Designing a minibinder against a DUF3828 protein from Microseira wollei

The target was a DUF3828 domain-containing protein from Microseira wollei, possibly a single domain of it: MSAWFTAQFSQFTNNSTTQKNQQPPLTPKQVITGYYQSATSNPEADLSFRSDAFKNYWKQKEQGNNKEEFFKNFQKVDVYSFQTLKESSTKAKLKVWLRYLTKKNKTTCESQIMELSFDQSQGQWLIDKVSDVKYNLDCRK

The starting binder had 69 residues: SESLYLLELGDDVVFNLSITYDEETDSYTIKIDNETVVVPNYSTEDITVDGLTLRVEVDDGEVSPEKVN

The two are predicted to dock like this:
Amino acid sequence: MSAWFTAQFSQFTNNSTTQKNQQPPLTPKQVITGYYQSATSNPEADLSFRSDAFKNYWKQKEQGNNKEEFFKNFQKVDVYSFQTLKESSTKAKLKVWLRYLTKKNKTTCESQIMELSFDQSQGQWLIDKVSDVKYNLDCRK
Amino acid sequence: SESLYLLELGDDVVFNLSITYDEETDSYTIKIDNETVVVPNYSTEDITVDGLTLRVEVDDGEVSPEKVN
Repeated sequence: MSAWFTAQFSQFTNNSTTQKNQQPPLTPKQVITGYYQSATSNPEADLSFRSDAFKNYWKQKEQGNNKEEFFKNFQKVDVYSFQTLKESSTKAKLKVWLRYLTKKNKTTCESQIMELSFDQSQGQWLIDKVSDVKYNLDCRK
Repeated sequence: SESLYLLELGDDVVFNLSITYDEETDSYTIKIDNETVVVPNYSTEDITVDGLTLRVEVDDGEVSPEKVN
């Protein structure tokens, strides 16, 4: 469990003993962090971070590994940098830098643009789209 | 030396991506699903995968595939 998830779980646990039972929504950065931190350990949790449009990403005719099979190659995926490109009360667009740690302790890095929208019915930011992915980055950045 | 990724090209297209570097030629072997192209550093090459043409740019080792129109 990542530090992000641990902090959120501790907050939820404390709320179960109080009269206040609302939490502030996770920020776009917190949602993205949770999405990748869950990727190697709990694939069903990462689906809760995606909008319905983004969940249709894996169609029957697409080629390639499903996300769970791909992430079995890795111990950990970290977001090591963010750049907010656009943010409003309902939309967010960020550039995100990812570091993958393989099970053989090799690191590989990529960056991408992520778009999120605030879902009123869930009271949470959800990931809508990934685009403009750059692979094979120097992880020092 | 093989680096593995999921190539995400938008809402509806995902491929497996493998990148292998050749020091002797300063070039990258880019495999997308079952198709392969060799792209020299600081160059751009096209590859067709499942009827979709992708343009693969390599700039100082950074690999950027994108859909062609």

The site combined a helical face of the target, bearing Y57, W58 and F70, with strands and a loop bearing K106, T108, E110, V130 and Y135. The starting binder met it mainly through its first, second and seventh strands and nearby loops. Every structure and binding outcome here was computed, and none was measured. Each mutant was made from the best design so far, the incumbent, and compared with it. All changes were in the binder.

1. The first mutant was E8F+V14I, both in a loop. E8 had rested on target V130, with a backbone hydrogen bond to target Y135, while V14 lay against target Y57 and W58. The predicted verdict was an improved binder, which became the incumbent. F8 kept the old contacts and also reached target W58 and V133, and I14 kept valine's partners. An aromatic ring probably suited this greasy patch better than a carboxylate, though the two changes were not tested separately.

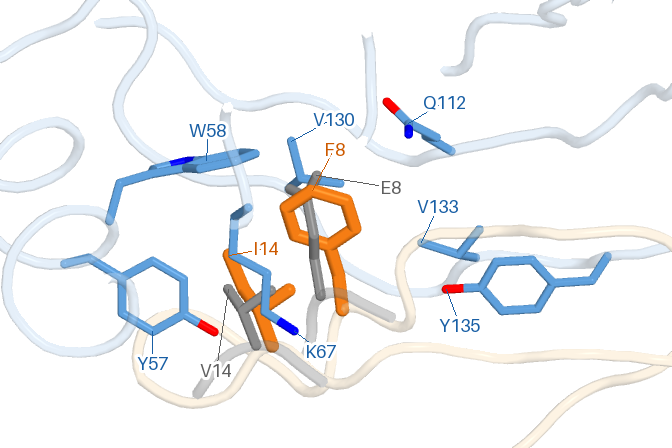
E8F+V14I near target Y57, W58, V130 and Y135, with old side chains in gray, new ones in orange and target residues in blue. Only one of the repeated predictions is pictured each time, with dashes for its possible hydrogen bonds; some don't hold up in repeat predictions, and the text doesn't count them.

2. Y5L altered the first strand, where the tyrosine had lain across target T108, E110 and Y135 and hydrogen-bonded to the backbone of target N136. Predicted affinity turned out lower. Leucine retained only target Y135, and binder S1, E2 and S3 lost their hydrogen bonds to target K106, although binder I14 gained contact with target K61. The tyrosine's reach and hydroxyl may have held this end of the binder in place.

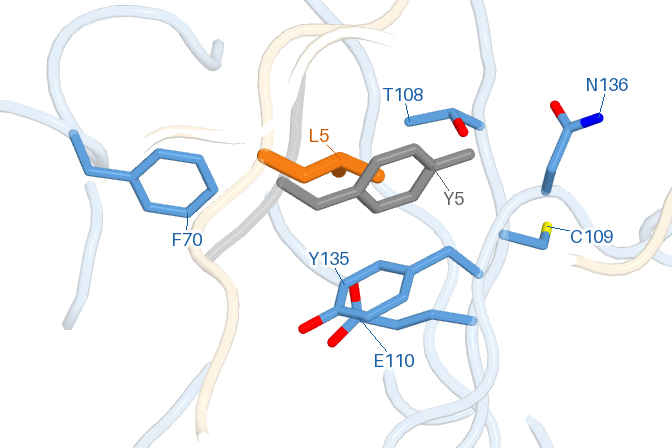
Y5L near target T108, E110, Y135 and N136.

3. F8D+V13I returned to the loop. F8 had sat among target W58, V130 and V133, and V13 had made a backbone hydrogen bond to target Y57. Computationally, this mutant bound far less favorably than the incumbent. It had no reliable pose from which to read contacts. Putting a charge in the hydrophobic patch was the likelier cause, but V13I could not be excluded.

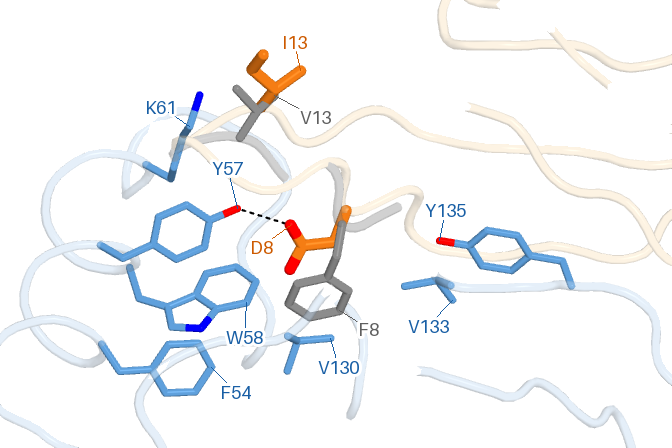
F8D+V13I near target Y57, W58, V130 and V133.

4. L6E changed a first-strand leucine that had nestled against target W58 and F70. The modelled verdict was an impaired binder. Glutamate kept the contact with target F70 and the backbone hydrogen bond to target Y135, but lost target W58. A carboxylate, which is costly to strip of water, was presumably a poor partner for these aromatic rings.

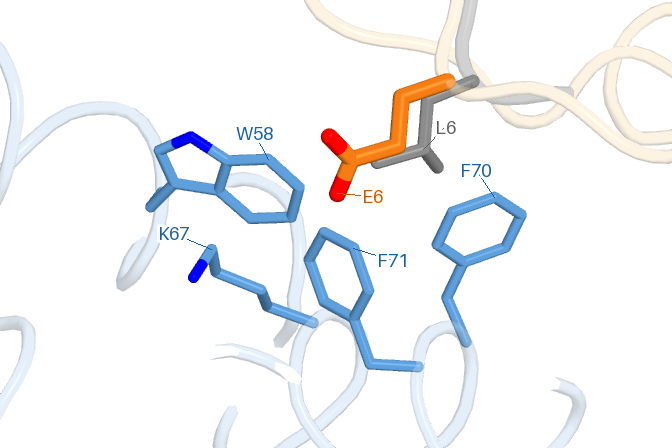
L6E near target W58 and F70.

5. V63Y lay in the seventh strand, where the valine had both touched target Y135 and paired with it backbone to backbone. Expected affinity came out much lower. The mutant could not be placed on the target with confidence. A bulky ring may have crowded the close approach that backbone pairing requires.

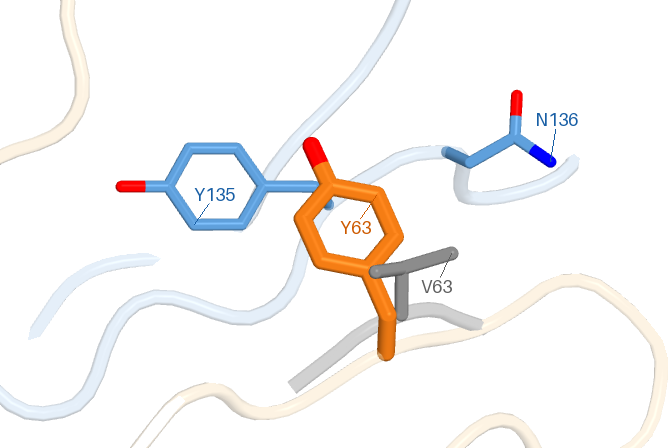
V63Y laid onto the earlier design's pose, near target Y135 and N136.

6. Y5M+N16T combined a change to the tyrosine spanning target T108, E110 and Y135 with one in the second strand, where N16 had no stable contact in the incumbent. In the computation, the mutant compared unfavorably. Methionine covered the same target residues, plus Y100, but the hydrogen bond to target N136 disappeared, as did those to target K106. T16 found no lasting partner either. Packing alone seemed unable to replace the tyrosine, although N16T may have contributed.

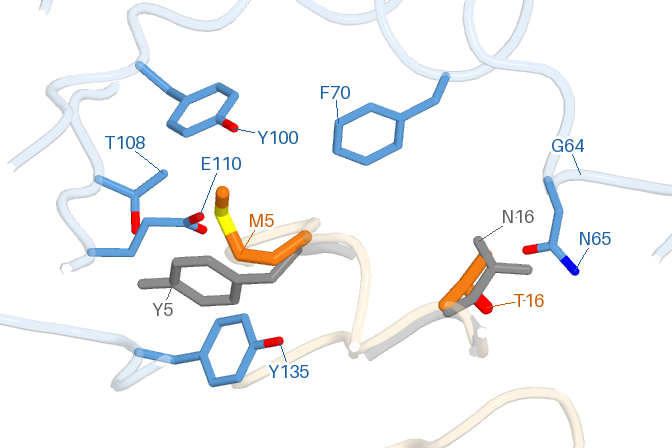
Y5M+N16T near target N65, Y100, T108, E110 and Y135.

7. S3E+Y5I changed that tyrosine again, along with a first-strand serine that had hydrogen-bonded to target K106. The prediction was a weaker binder. E3 formed no persistent contact, I5 only grazed target F70, N73 and Y135, and binder S1 and E2 let go of target K106. An acid near a lysine did not guarantee a salt bridge, perhaps because the short isoleucine no longer anchored the strand.

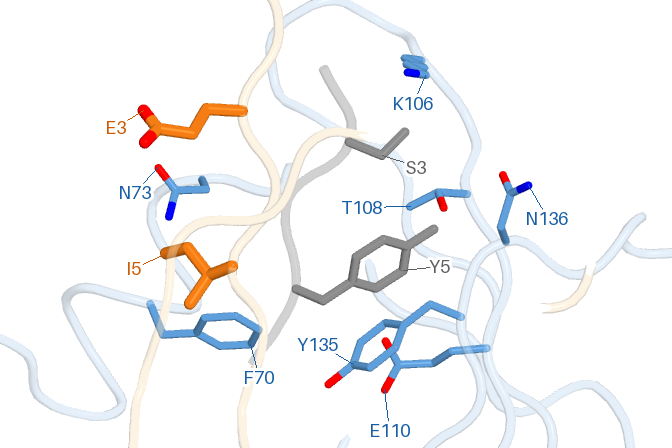
S3E+Y5I near target F70, K106, T108, E110 and Y135.

8. L4M+E62K involved the first and seventh strands. L4 had only brushed target F70 and F74, while binder E62 had leaned on target L137. Predicted affinity fell sharply, and no dependable pose emerged. Reversing a charge near target K134 might have been repulsive, but the contacts did not explain the result or separate the changes.

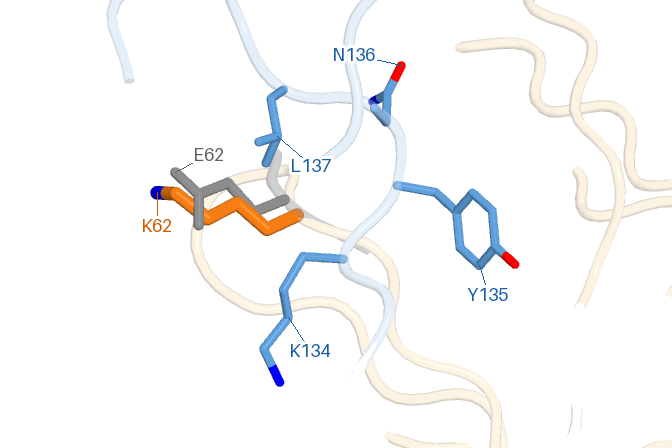
The E62K change near target K134, Y135 and L137.

9. V13P replaced the loop valine whose backbone had hydrogen-bonded to target Y57. Computationally, it bound far more favorably and became the incumbent, with F8 and I14 carried along. Proline, which has no backbone NH, gave up that bond and settled against target Q63. Binder I14 now touched target K61 and paired with its backbone, while binder F8 traded target V133 for Y57. Proline's restricted backbone probably set the loop in a shape that fitted the end of the target helix.

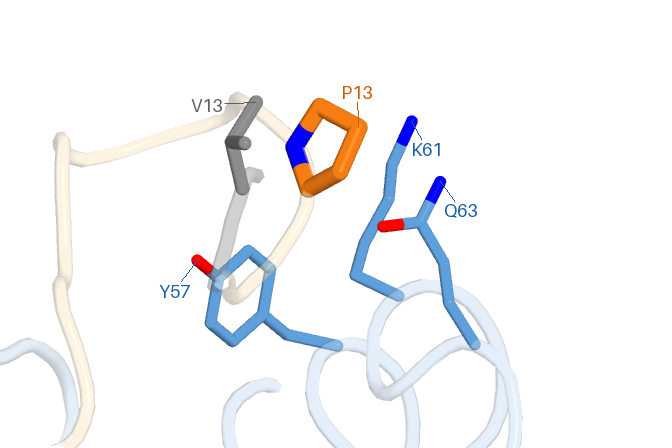
V13P near target Y57, K61 and Q63.

10. I14D changed the next residue, which had been lodged against target Y57, W58, K61 and E62, with that backbone bond to K61. The computed verdict was a severely impaired binder. No convincing pose was found. Aspartate probably could not cover the aromatic surface as valine and isoleucine had, and the nearby lysine apparently did not compensate.

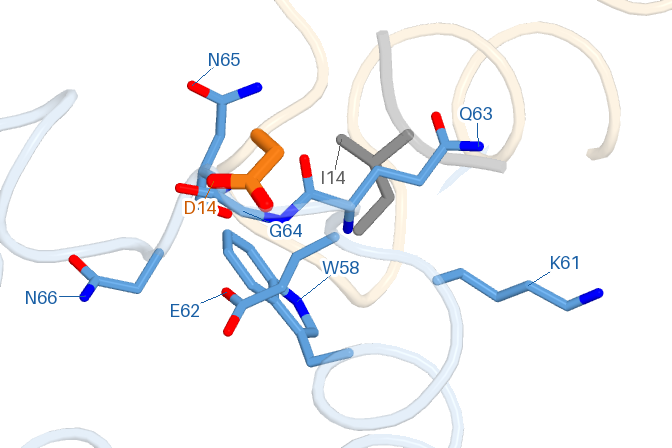
I14D laid onto the earlier design's pose, near target W58, K61 and E62.

11. S3D+Y5S revisited the first strand. S3 had engaged target K106 and T108, and Y5, besides its usual packing, had bonded to the backbones of target C109 and N136. Modelled affinity turned out far lower. The binder adopted a different pose, with D3 lacking a stable partner and S5 just skimming target F70. Serine's hydroxyl presumably lay too near the backbone to stand in for tyrosine's, though S3D may have shared the blame.

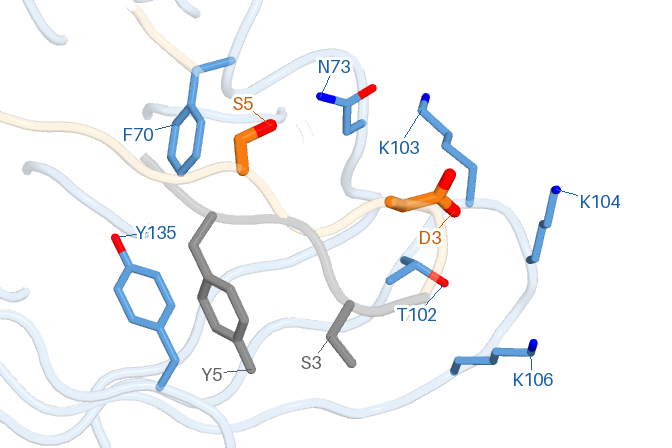
S3D+Y5S near target F70, N73, K106 and Y135.

12. Y5L+P13Q altered that same tyrosine and the proline resting on target Q63. By prediction, the mutant bound much less favorably. L5 again touched only target Y135, and Q13 restored the backbone bond to target Y57. The hydrogen bonds from binder S3 to target K106 and binder I14 to target K61 vanished, as did binder I19's contact with target N136. Both the strand and the loop appeared to have loosened.

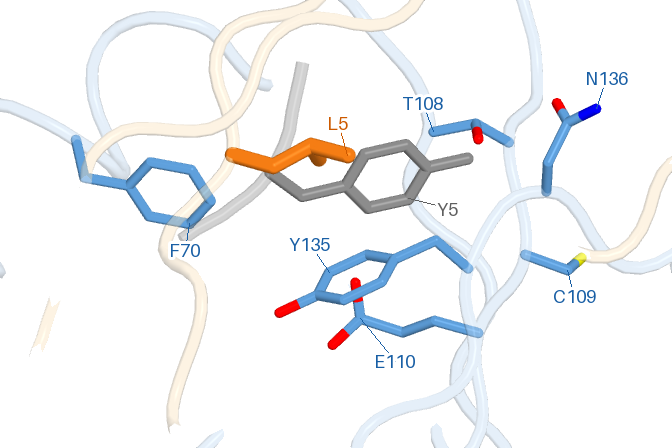
The Y5L change near target T108, E110, Y135 and N136.

13. P65K replaced a seventh-strand proline that had lain against target Y135. The predicted verdict was a greatly weakened binder. Lysine still touched target Y135 and binder L4 picked up target N73, but binder I14 lost its backbone bond to target K61. The local contacts did not explain so large a drop, though proline's rigidity may have mattered.

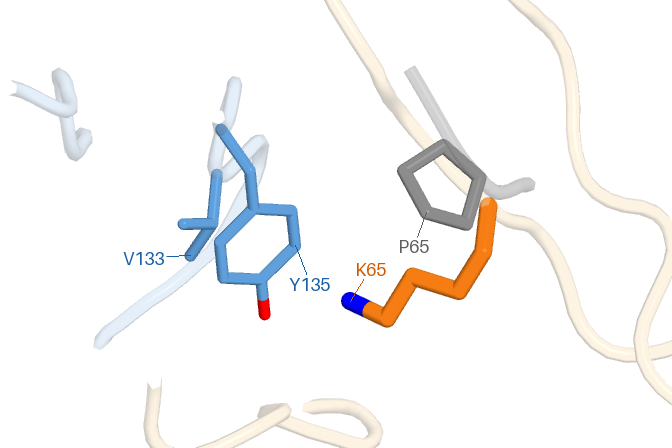
P65K near target V133 and Y135.

14. E2D+P13A changed a residue whose backbone had bonded to target K106, together with the proline beside target Q63. Computed affinity came out lower. D2 kept its bond, and A13 made the backbone bond to target Y57. Binder D12 switched its backbone bond from target Y57 to K61, binder I14 lost its pairing with target K61, and binder F8 left target Y57. This rearrangement pointed toward the lost proline, although neither change was tested alone.

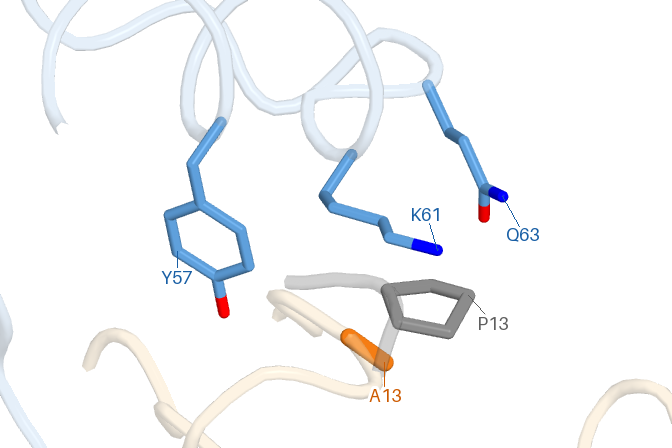
The P13A change near target Y57, K61 and Q63.

15. L17Q changed a second-strand leucine that had pressed against target Y135. In the model, it bound far worse than the incumbent. Its position on the target was uncertain. A polar amide may have disturbed the nonpolar cover around that tyrosine, or the binder's own packing.

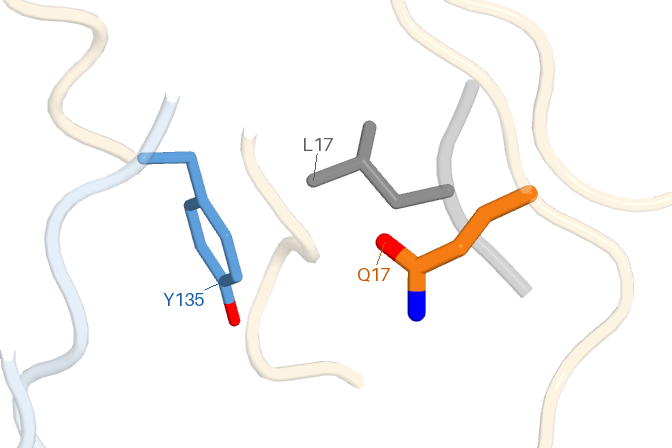
L17Q laid onto the earlier design's pose, near target Y135.

16. P13F put an aromatic side chain in place of the proline touching target Q63. The predicted verdict was a badly impaired binder. F13 bonded through its backbone to target Y57, while binder D12 lost its bond to that residue and binder I14 lost its pairing with target K61. New contacts, binder F8 with target F54 and a salt bridge from binder D33 to target K61, did not make up for this. As with valine, glutamine and alanine, the result suggested that backbone shape mattered more here than side-chain bulk.

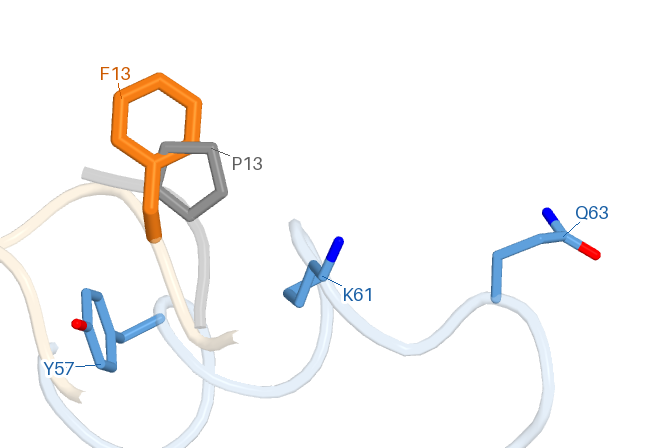
P13F near target Y57, K61 and Q63.

The best design overall carried E8F+V13P+V14I. It was predicted to bind far better than the starting design, with a confidently modelled interface: SESLYLLFLGDDPIFNLSITYDEETDSYTIKIDNETVVVPNYSTEDITVDGLTLRVEVDDGEVSPEKVN

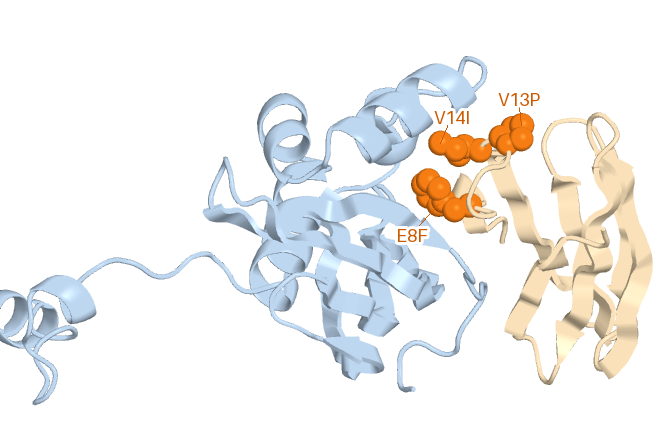
The final complex, with the target in pale blue, the binder in pale orange and side chains that differ from the start as orange spheres.

The predictions favored a binder that covered two aromatic regions of the target. Around target Y57, W58 and F70, they favored hydrophobic binder residues: leucine at 6, and phenylalanine at 8 together with isoleucine at 14. Proline at binder position 13 gave the clearest single gain, apparently by letting I14 pair with the backbone of target K61. Around target Y135, they favored binder Y5, with both its ring and its hydroxyl, along with nonpolar L17, compact V63 and P65. Keeping Y5 also went with keeping the binder's N-terminal hold on target K106. The things to avoid were acids at binder positions 6, 8 and 14, a polar residue at 17, bulk at 63, and any of the tested replacements for Y5, P13 or P65. L4M+E62K was also disfavored, though only as a pair.